Biochemist: How does a binder grip a surface where acidic side chains surround a few greasy ones? The target is peptide deformylase from Micrococcaceae: MTILSIRTVGDPVLRSECEPITVFDRELAKLIDDMLDTMYDVEGVGLAGPQIGISKQIFTFGGIDDREGYIINPVLETGTEPQEGGEGCLSVPGMKSDTPRMNWARVRGVDKTGKPLVLEGEGLFARMLQHETDHLHGKLFIDRLIGEDRKRVMRAIRAVDYNQVTAQTSAERAMRVGGSFGASLGSFSA

The starting minibinder has 66 residues: MREELTPAEEEIVRLAEEYFRRRRGRRFRYFRHLGRFGRIFLRRQFRRRGLDPDRAEAFLRRYFRR

Folding the sequences together gives this model.
């Protein structure tokens, strides 16, 4: 049982374009299992490669409509009808906000053997597809916030980053990247 | 005081206790306080080890009520 460390906002890996996966071997299969274990342990419904320090085009999902799986090298397509709802993110701990998303989404990619895989849905599942795909392009849900929600969340993130740096310096003699505090809270965390 | 456990029962308890240790608080005094994701996580671990998830859950429910 391997539980991977979650990278949090401020880590450069969360802001990079991810590389496609081109090698489909047993290490990839192990990574998928480790990501699923980690995702459920931290109570997330989705987990993208960058969130565990891997700049590769992969995400896992589970706990929505009894659907569980993964996809590699996904390409996202969305409808035009918006949905209402909030998001949180394992990599932006303690932050939640209503987040604009489309009601329908589809990703086309491959499975762990390189065979075509298509995932499609509406509502929360579509929200997850859009959220996790954003991670693979260096985007966080906070980038989609608008108006006062954006201002409030961005101020809160800066306050947390300052306190986090101060606390880490006081509590530990060496800098450590990717130390995350704890479990996910809320209706949607990825 | 521990009762004698089979090797399978020891593994089931070990997996659950490791999960509880990674989380803080006292809400895991009873198995029913294990959230949906914790149940999914543990059931994944049971299946990977060839353990029946339903029987393992039933055992844990009794074990953690003591």
């Amino acid at each position: 049982m391997t539980i991977l460390s979650i990278r949090t906002v401020g880590d450069p890996v969360l802001r990079s374009e991810c590389e496609p996966i081109t090698v489909f071997d047993r290490e990839l299969a192990k990574l998928i299992d480790d990501m699923l274990d980690t995702m459920y342990d931290v109570e997330g419904v989705g987990l993208a490669g960058p969130q565990i320090g891997i700049s590769k085009q992969i995400f896992t999902f589970g706990g929505i409509d009894d659907r569980e799986g993964y996809i590699i090298n996904p390409v996202l397509e969305t409808g035009t009808e918006p949905q209402e709802g909030g998001e949180g993110c394992l990599s932006v701990p303690g932050m939640k906000s209503d987040t604009p998303r489309m009601n329908w989404a589809r990703v086309r990619g491959v499975d762990k053997t390189g065979k075509p895989l298509v995932l499609e849905g509406e509502g929360l599942f579509a929200r997850m597809l859009q959220h996790e795909t954003d991670h693979l392009h260096g985007k966080l849900f906070i980038d989609r916030l608008i108006g006062e929600d954006r201002k409030r969340v961005m101020r809160a993130i800066r306050a947390v980053d300052y306190n986090q740096v101060t606390a880490q310096t006081s509590a530990e003699r060496a800098m450590r990247v990717g130390g995350s505090f704890g479990a996910s809270l809320g209706s949607f965390s990825a | 005081m521990r009762e004698e456990l089979t090797p399978a029962e020891e593994e089931i308890v070990r997996l659950a206790e490791e999960y509880f240790r990674r989380r803080r608080g006292r809400r895991f005094r009873y198995f029913r306080h294990l959230g949906r994701f914790g149940r999914i996580f543990l059931r994944r671990q049971f299946r990977r080890r060839g353990l029946d998830p339903d029987r393992a859950e039933a055992f844990l429910r009794r074990y953690f009520r003591r």

Structural biologist: It offers arginines to the acids and phenylalanines to the nonpolar patches, mostly from helix 2. All structures and binding outcomes here are computed, not measured.

Biochemist: Would E4→D, F28→L and I40→L in the binder hurt how it sticks?

Structural biologist: No, they're predicted to help. Loop positions 4 and 28 make no lasting contact, and L40 rests against target Y40 as isoleucine does. The pose shifts: binder R24 and R47 pair with target E43 and E68, binder F37 trades target Y40 for G44, and binder Q45 leaves target M1. No single swap can claim the gain; all three enter the baseline.

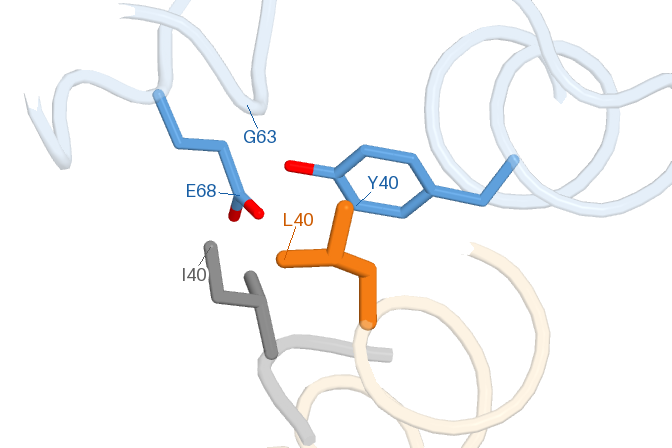
I40→L near target Y40, G63 and E68, with the old side chain gray, the new orange and target residues blue. In every panel, a dashed line is a polar contact in that particular model; the discussion ignores those that don't recur across predictions.

Biochemist: Would it bind better or worse after R23→K?

Structural biologist: Better, by prediction, so K23 stays. This helix 1 lysine keeps the hydrogen bond to target D41's backbone but loses arginine's packing and its salt bridge to target E43. Those losses don't explain the improvement.

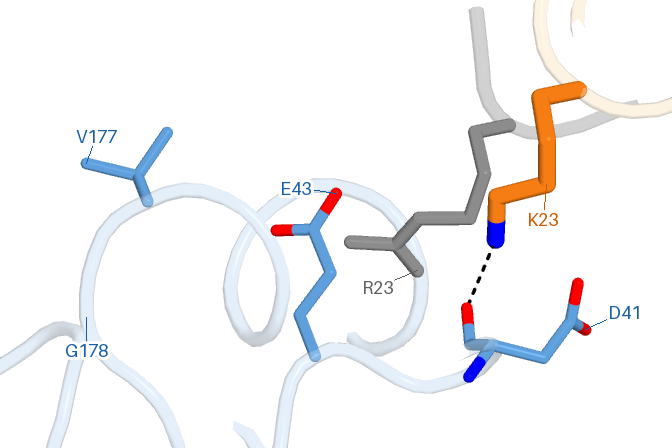
R23→K near target D41 and E43.

Biochemist: Do Y30→S, H33→E and E57→L improve binding, or are they a liability?

Structural biologist: They improve predicted binding and join the baseline. Neither the two loop positions nor 57, in helix 3, steadily touches the target before or after, so the cause is unclear.

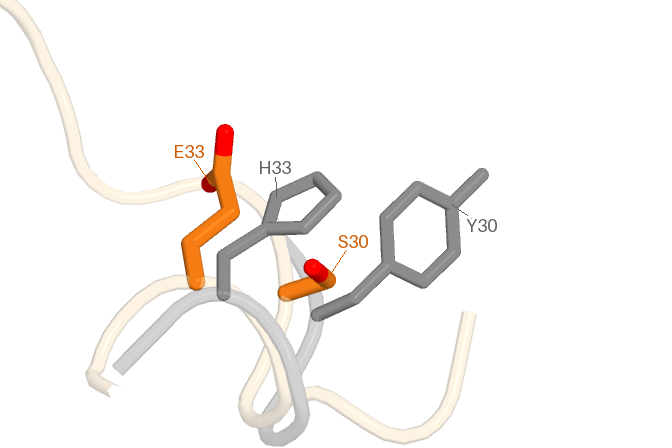
Y30→S and H33→E, with no target residue close enough to draw.

Biochemist: Would R44→K make the binder better?

Structural biologist: Probably not; it models worse. From helix 2, arginine bridges target D33, D37 and E68 while lying against L36 and Y40. Lysine loses E68 and Y40, and new contacts elsewhere apparently don't compensate. Arginine's longer reach and broad charged tip may matter.

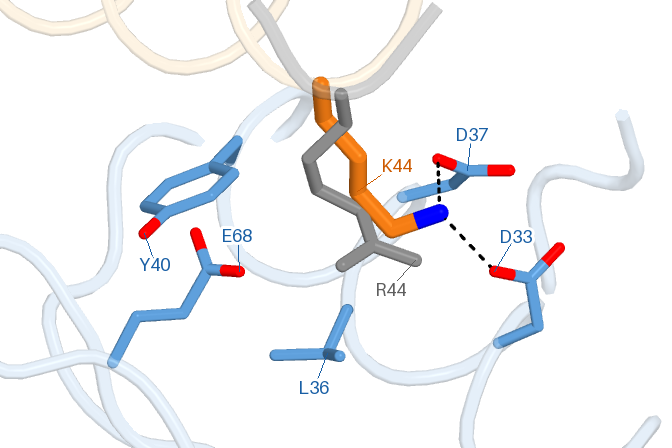
R44→K among target D33, D37, Y40 and E68.

Biochemist: Is F37→N likely to gain or lose affinity?

Structural biologist: It's predicted to lose a lot. In the current baseline, this helix 2 ring nestles against target Y40, E43, G44 and V45. Small, polar asparagine reaches only E43, probably leaving that patch poorly covered.

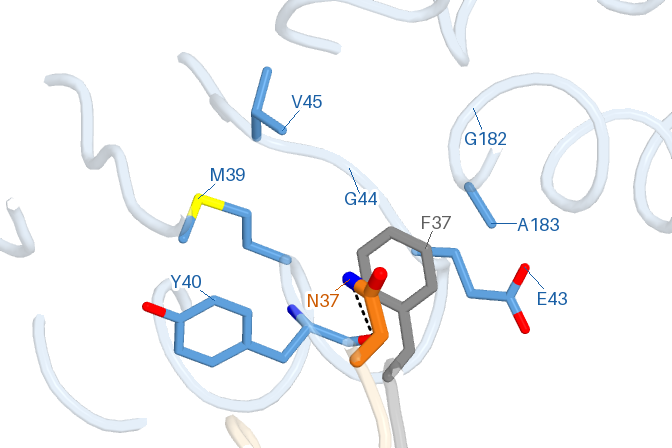
F37→N near target Y40, E43, G44 and V45.

Biochemist: Would F37→Y hurt binding?

Structural biologist: Yes, it's predicted to hurt. Tyrosine holds target Y40 and E43 but gives up G44 and V45. Perhaps its hydroxyl stops the ring from seating as closely.

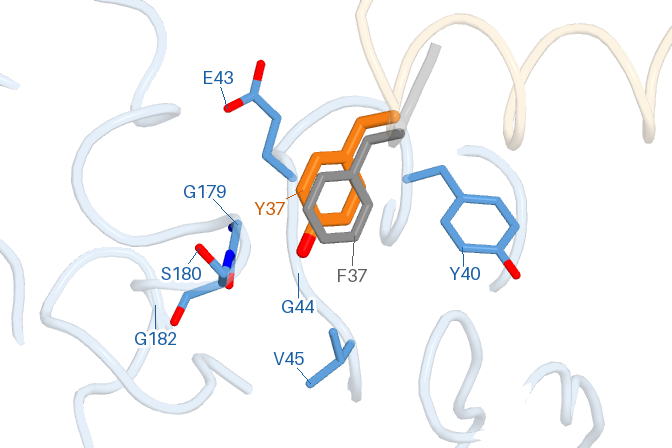
F37→Y beside target Y40, E43, G44 and V45.

Biochemist: Better or worse after F37→I, F41→H and Q45→F?

Structural biologist: Far worse in the prediction, which yields no reliable pose. Besides F37, this round replaces F41, which covers target M1, I3, D37, Y40 and D41, and Q45, which hydrogen-bonds to target D37. Their effects can't be separated.

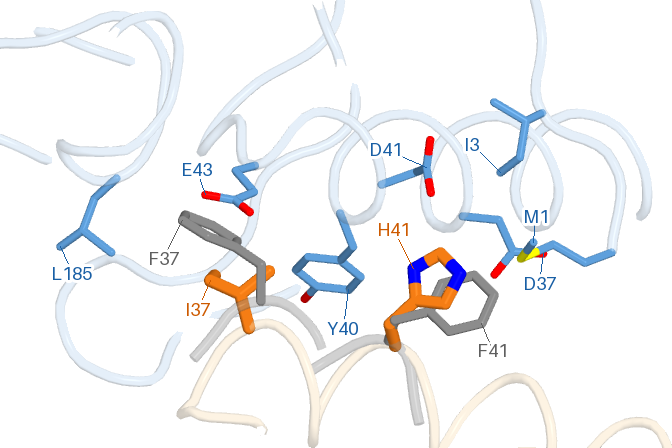
F41→H and F37→I near target M1, I3, Y40 and E43.

Biochemist: Are Y19→N, R24→E and R44→M an improvement or a liability?

Structural biologist: A predicted liability. Methionine still touches target L36 and Y40 but cannot form arginine's salt bridges. Binder E24 brings negative charge near target E43, while position 19 only grazes target D41 either way. Both charge changes plausibly cost something, despite new salt bridges from binder K23 and R48.

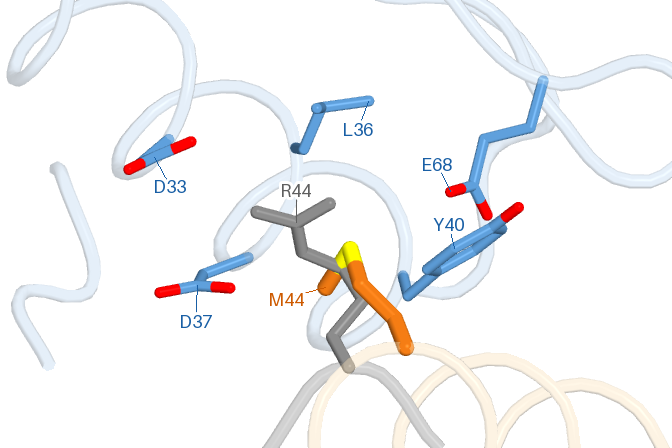
R44→M among target D33, L36, D37, Y40 and E68.

Biochemist: Would F37→R make a better binder?

Structural biologist: Probably not; it models far worse, and the binder can't be placed with confidence. Even beside acidic target E43, positive charge seems no substitute for the ring's packing.

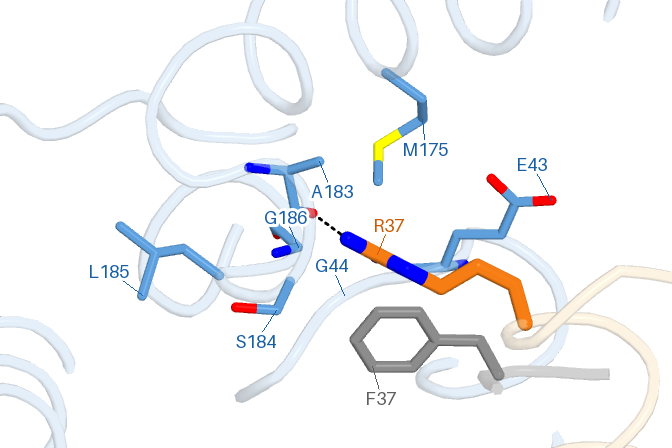
F37→R near target E43 and G44.

Biochemist: Should R48→M gain or lose affinity?

Structural biologist: It's expected to lose. Arginine, on helix 2, forms a salt bridge with target D37, which neutral methionine merely brushes. The missing charge pair is the likely reason.

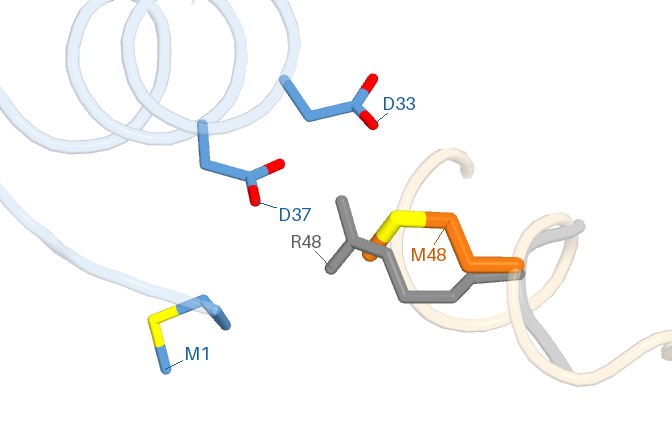
R48→M near target M1, D33 and D37.

Biochemist: Would R22→W, R44→N and R48→H hurt its grip?

Structural biologist: Yes, badly, the prediction says. W22 exchanges a salt bridge to target D41 for packing against I3, D41 and R173. N44 offers just a hydrogen bond to target D37, and H48 leans on target D33. Binder K23 now pairs with target D41, but that probably can't offset losing three arginines.

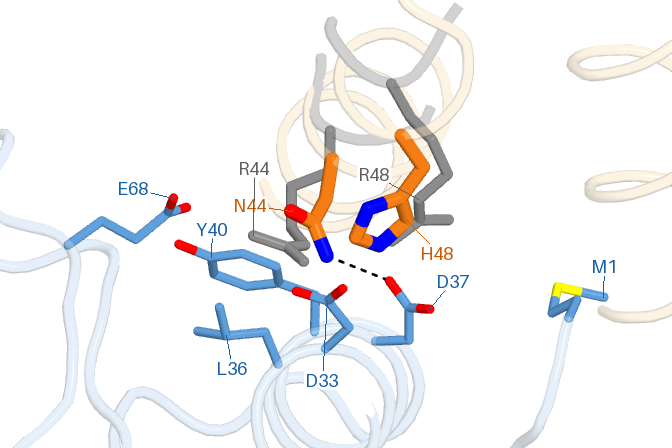
R44→N and R48→H near target D33, D37 and E68.

Biochemist: Is binding better or worse with K23→R, F37→R and R44→H?

Structural biologist: Far worse, as modelled, with no trustworthy pose to read contacts from. The round undoes the lysine gain and removes both F37's packing and R44's salt bridges. F37→R alone already gives a large drop, so histidine's share is unknown.

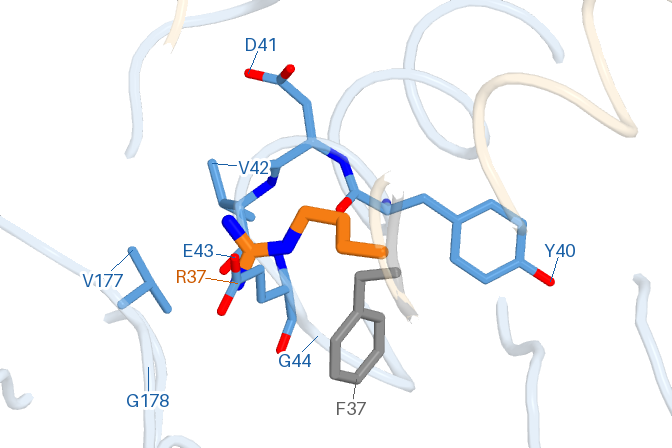
F37→R laid onto the baseline's pose, near target Y40, E43 and G44.

Biochemist: Do R22→K, L40→M and R48→Y help, or are they a liability?

Structural biologist: A liability, by prediction. K22 loses hold of target D41, while M40 keeps target Y40 and adds G63. Y48 replaces the salt bridge to target D37 with a hydrogen bond and packing. The lost charge pairs may outweigh these additions.

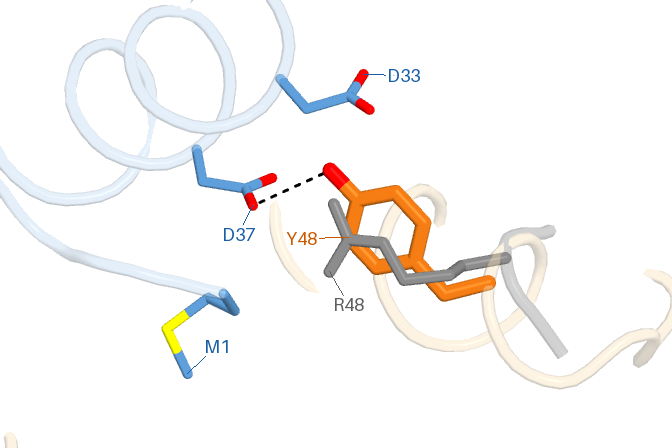
R48→Y beside target M1, D33 and D37.

Biochemist: Would R36→N, R44→F and R48→Y improve the binder?

Structural biologist: Probably not; it computes as far worse, with no convincing placement. The baseline's R36 hydrogen-bonds to target G63's backbone, and the other two arginines engage the acids. Shedding so much positive charge may be responsible.

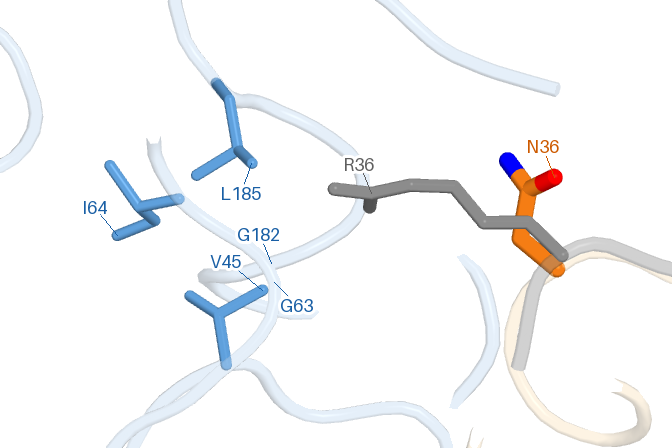
R36→N laid onto the baseline's pose, near target V45, G63 and I64.

Biochemist: Is affinity likely to rise or fall with E10→R, R21→E and R24→F?

Structural biologist: Likely neither; predicted affinity holds, and the baseline stands. On helix 1, positions 10 and 21 make no lasting contact either way, and 24 loses only a glancing touch on target E43, which binder K23 now pairs with.

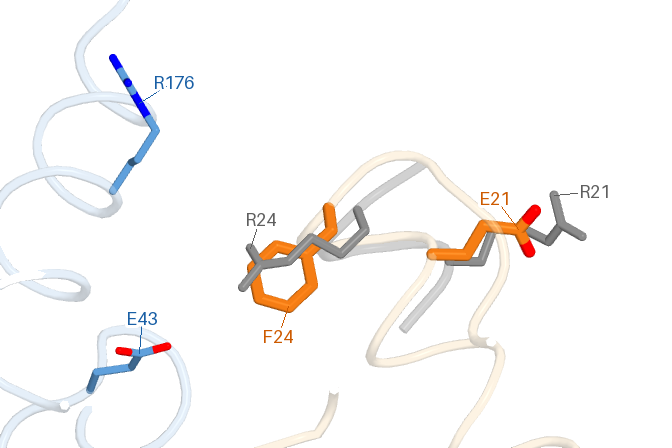
R24→F and R21→E with target E43 and R176.

Biochemist: Would R36→K hurt how it sticks?

Structural biologist: No real effect is predicted, and the baseline keeps arginine. Both side chains lie against target G63 and hydrogen-bond to its backbone, which probably explains the tie.

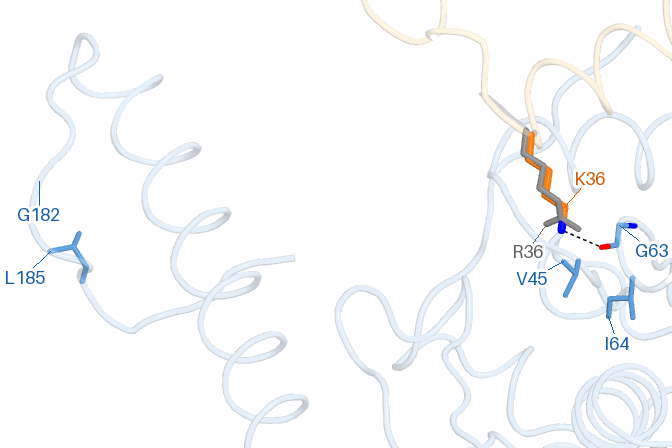
R36→K near target V45, G63 and I64.

Biochemist: Which design comes out best overall?

Structural biologist: The one carrying E4→D, R23→K, F28→L, Y30→S, H33→E, I40→L and E57→L. It's predicted to bind far better than the start, with a confidently modelled interface: MREDLTPAEEEIVRLAEEYFRRKRGRRLRSFRELGRFGRLFLRRQFRRRGLDPDRALAFLRRYFRR

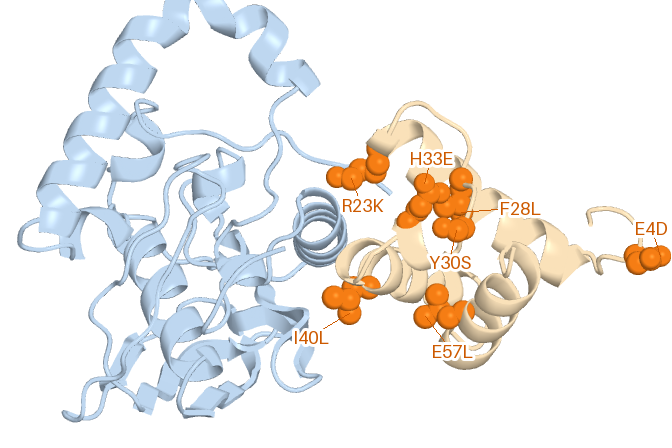
The final complex, with the target pale blue, the binder pale orange and side chains changed from the start as orange spheres.

Biochemist: So what does this target want from a binder?

Structural biologist: The predictions favor nonpolar packing flanked by positive charge. On binder helix 2, they prefer phenylalanine at 37 for the patch around target Y40 and V45, arginine at 44 to span target D33, D37 and E68, and arginine at 48 for target D37. Arginine or lysine serves at 36. Binder L40, F41 and Q45 complete that face, though no round isolates them. On helix 1, lysine is preferred at 23, joining R22 in holding target D41.

They disfavor asparagine, arginine and even tyrosine at binder position 37, lysine at 44, and losing the salt bridge at 48. Every combination that strips the charge from 44 also fares worse.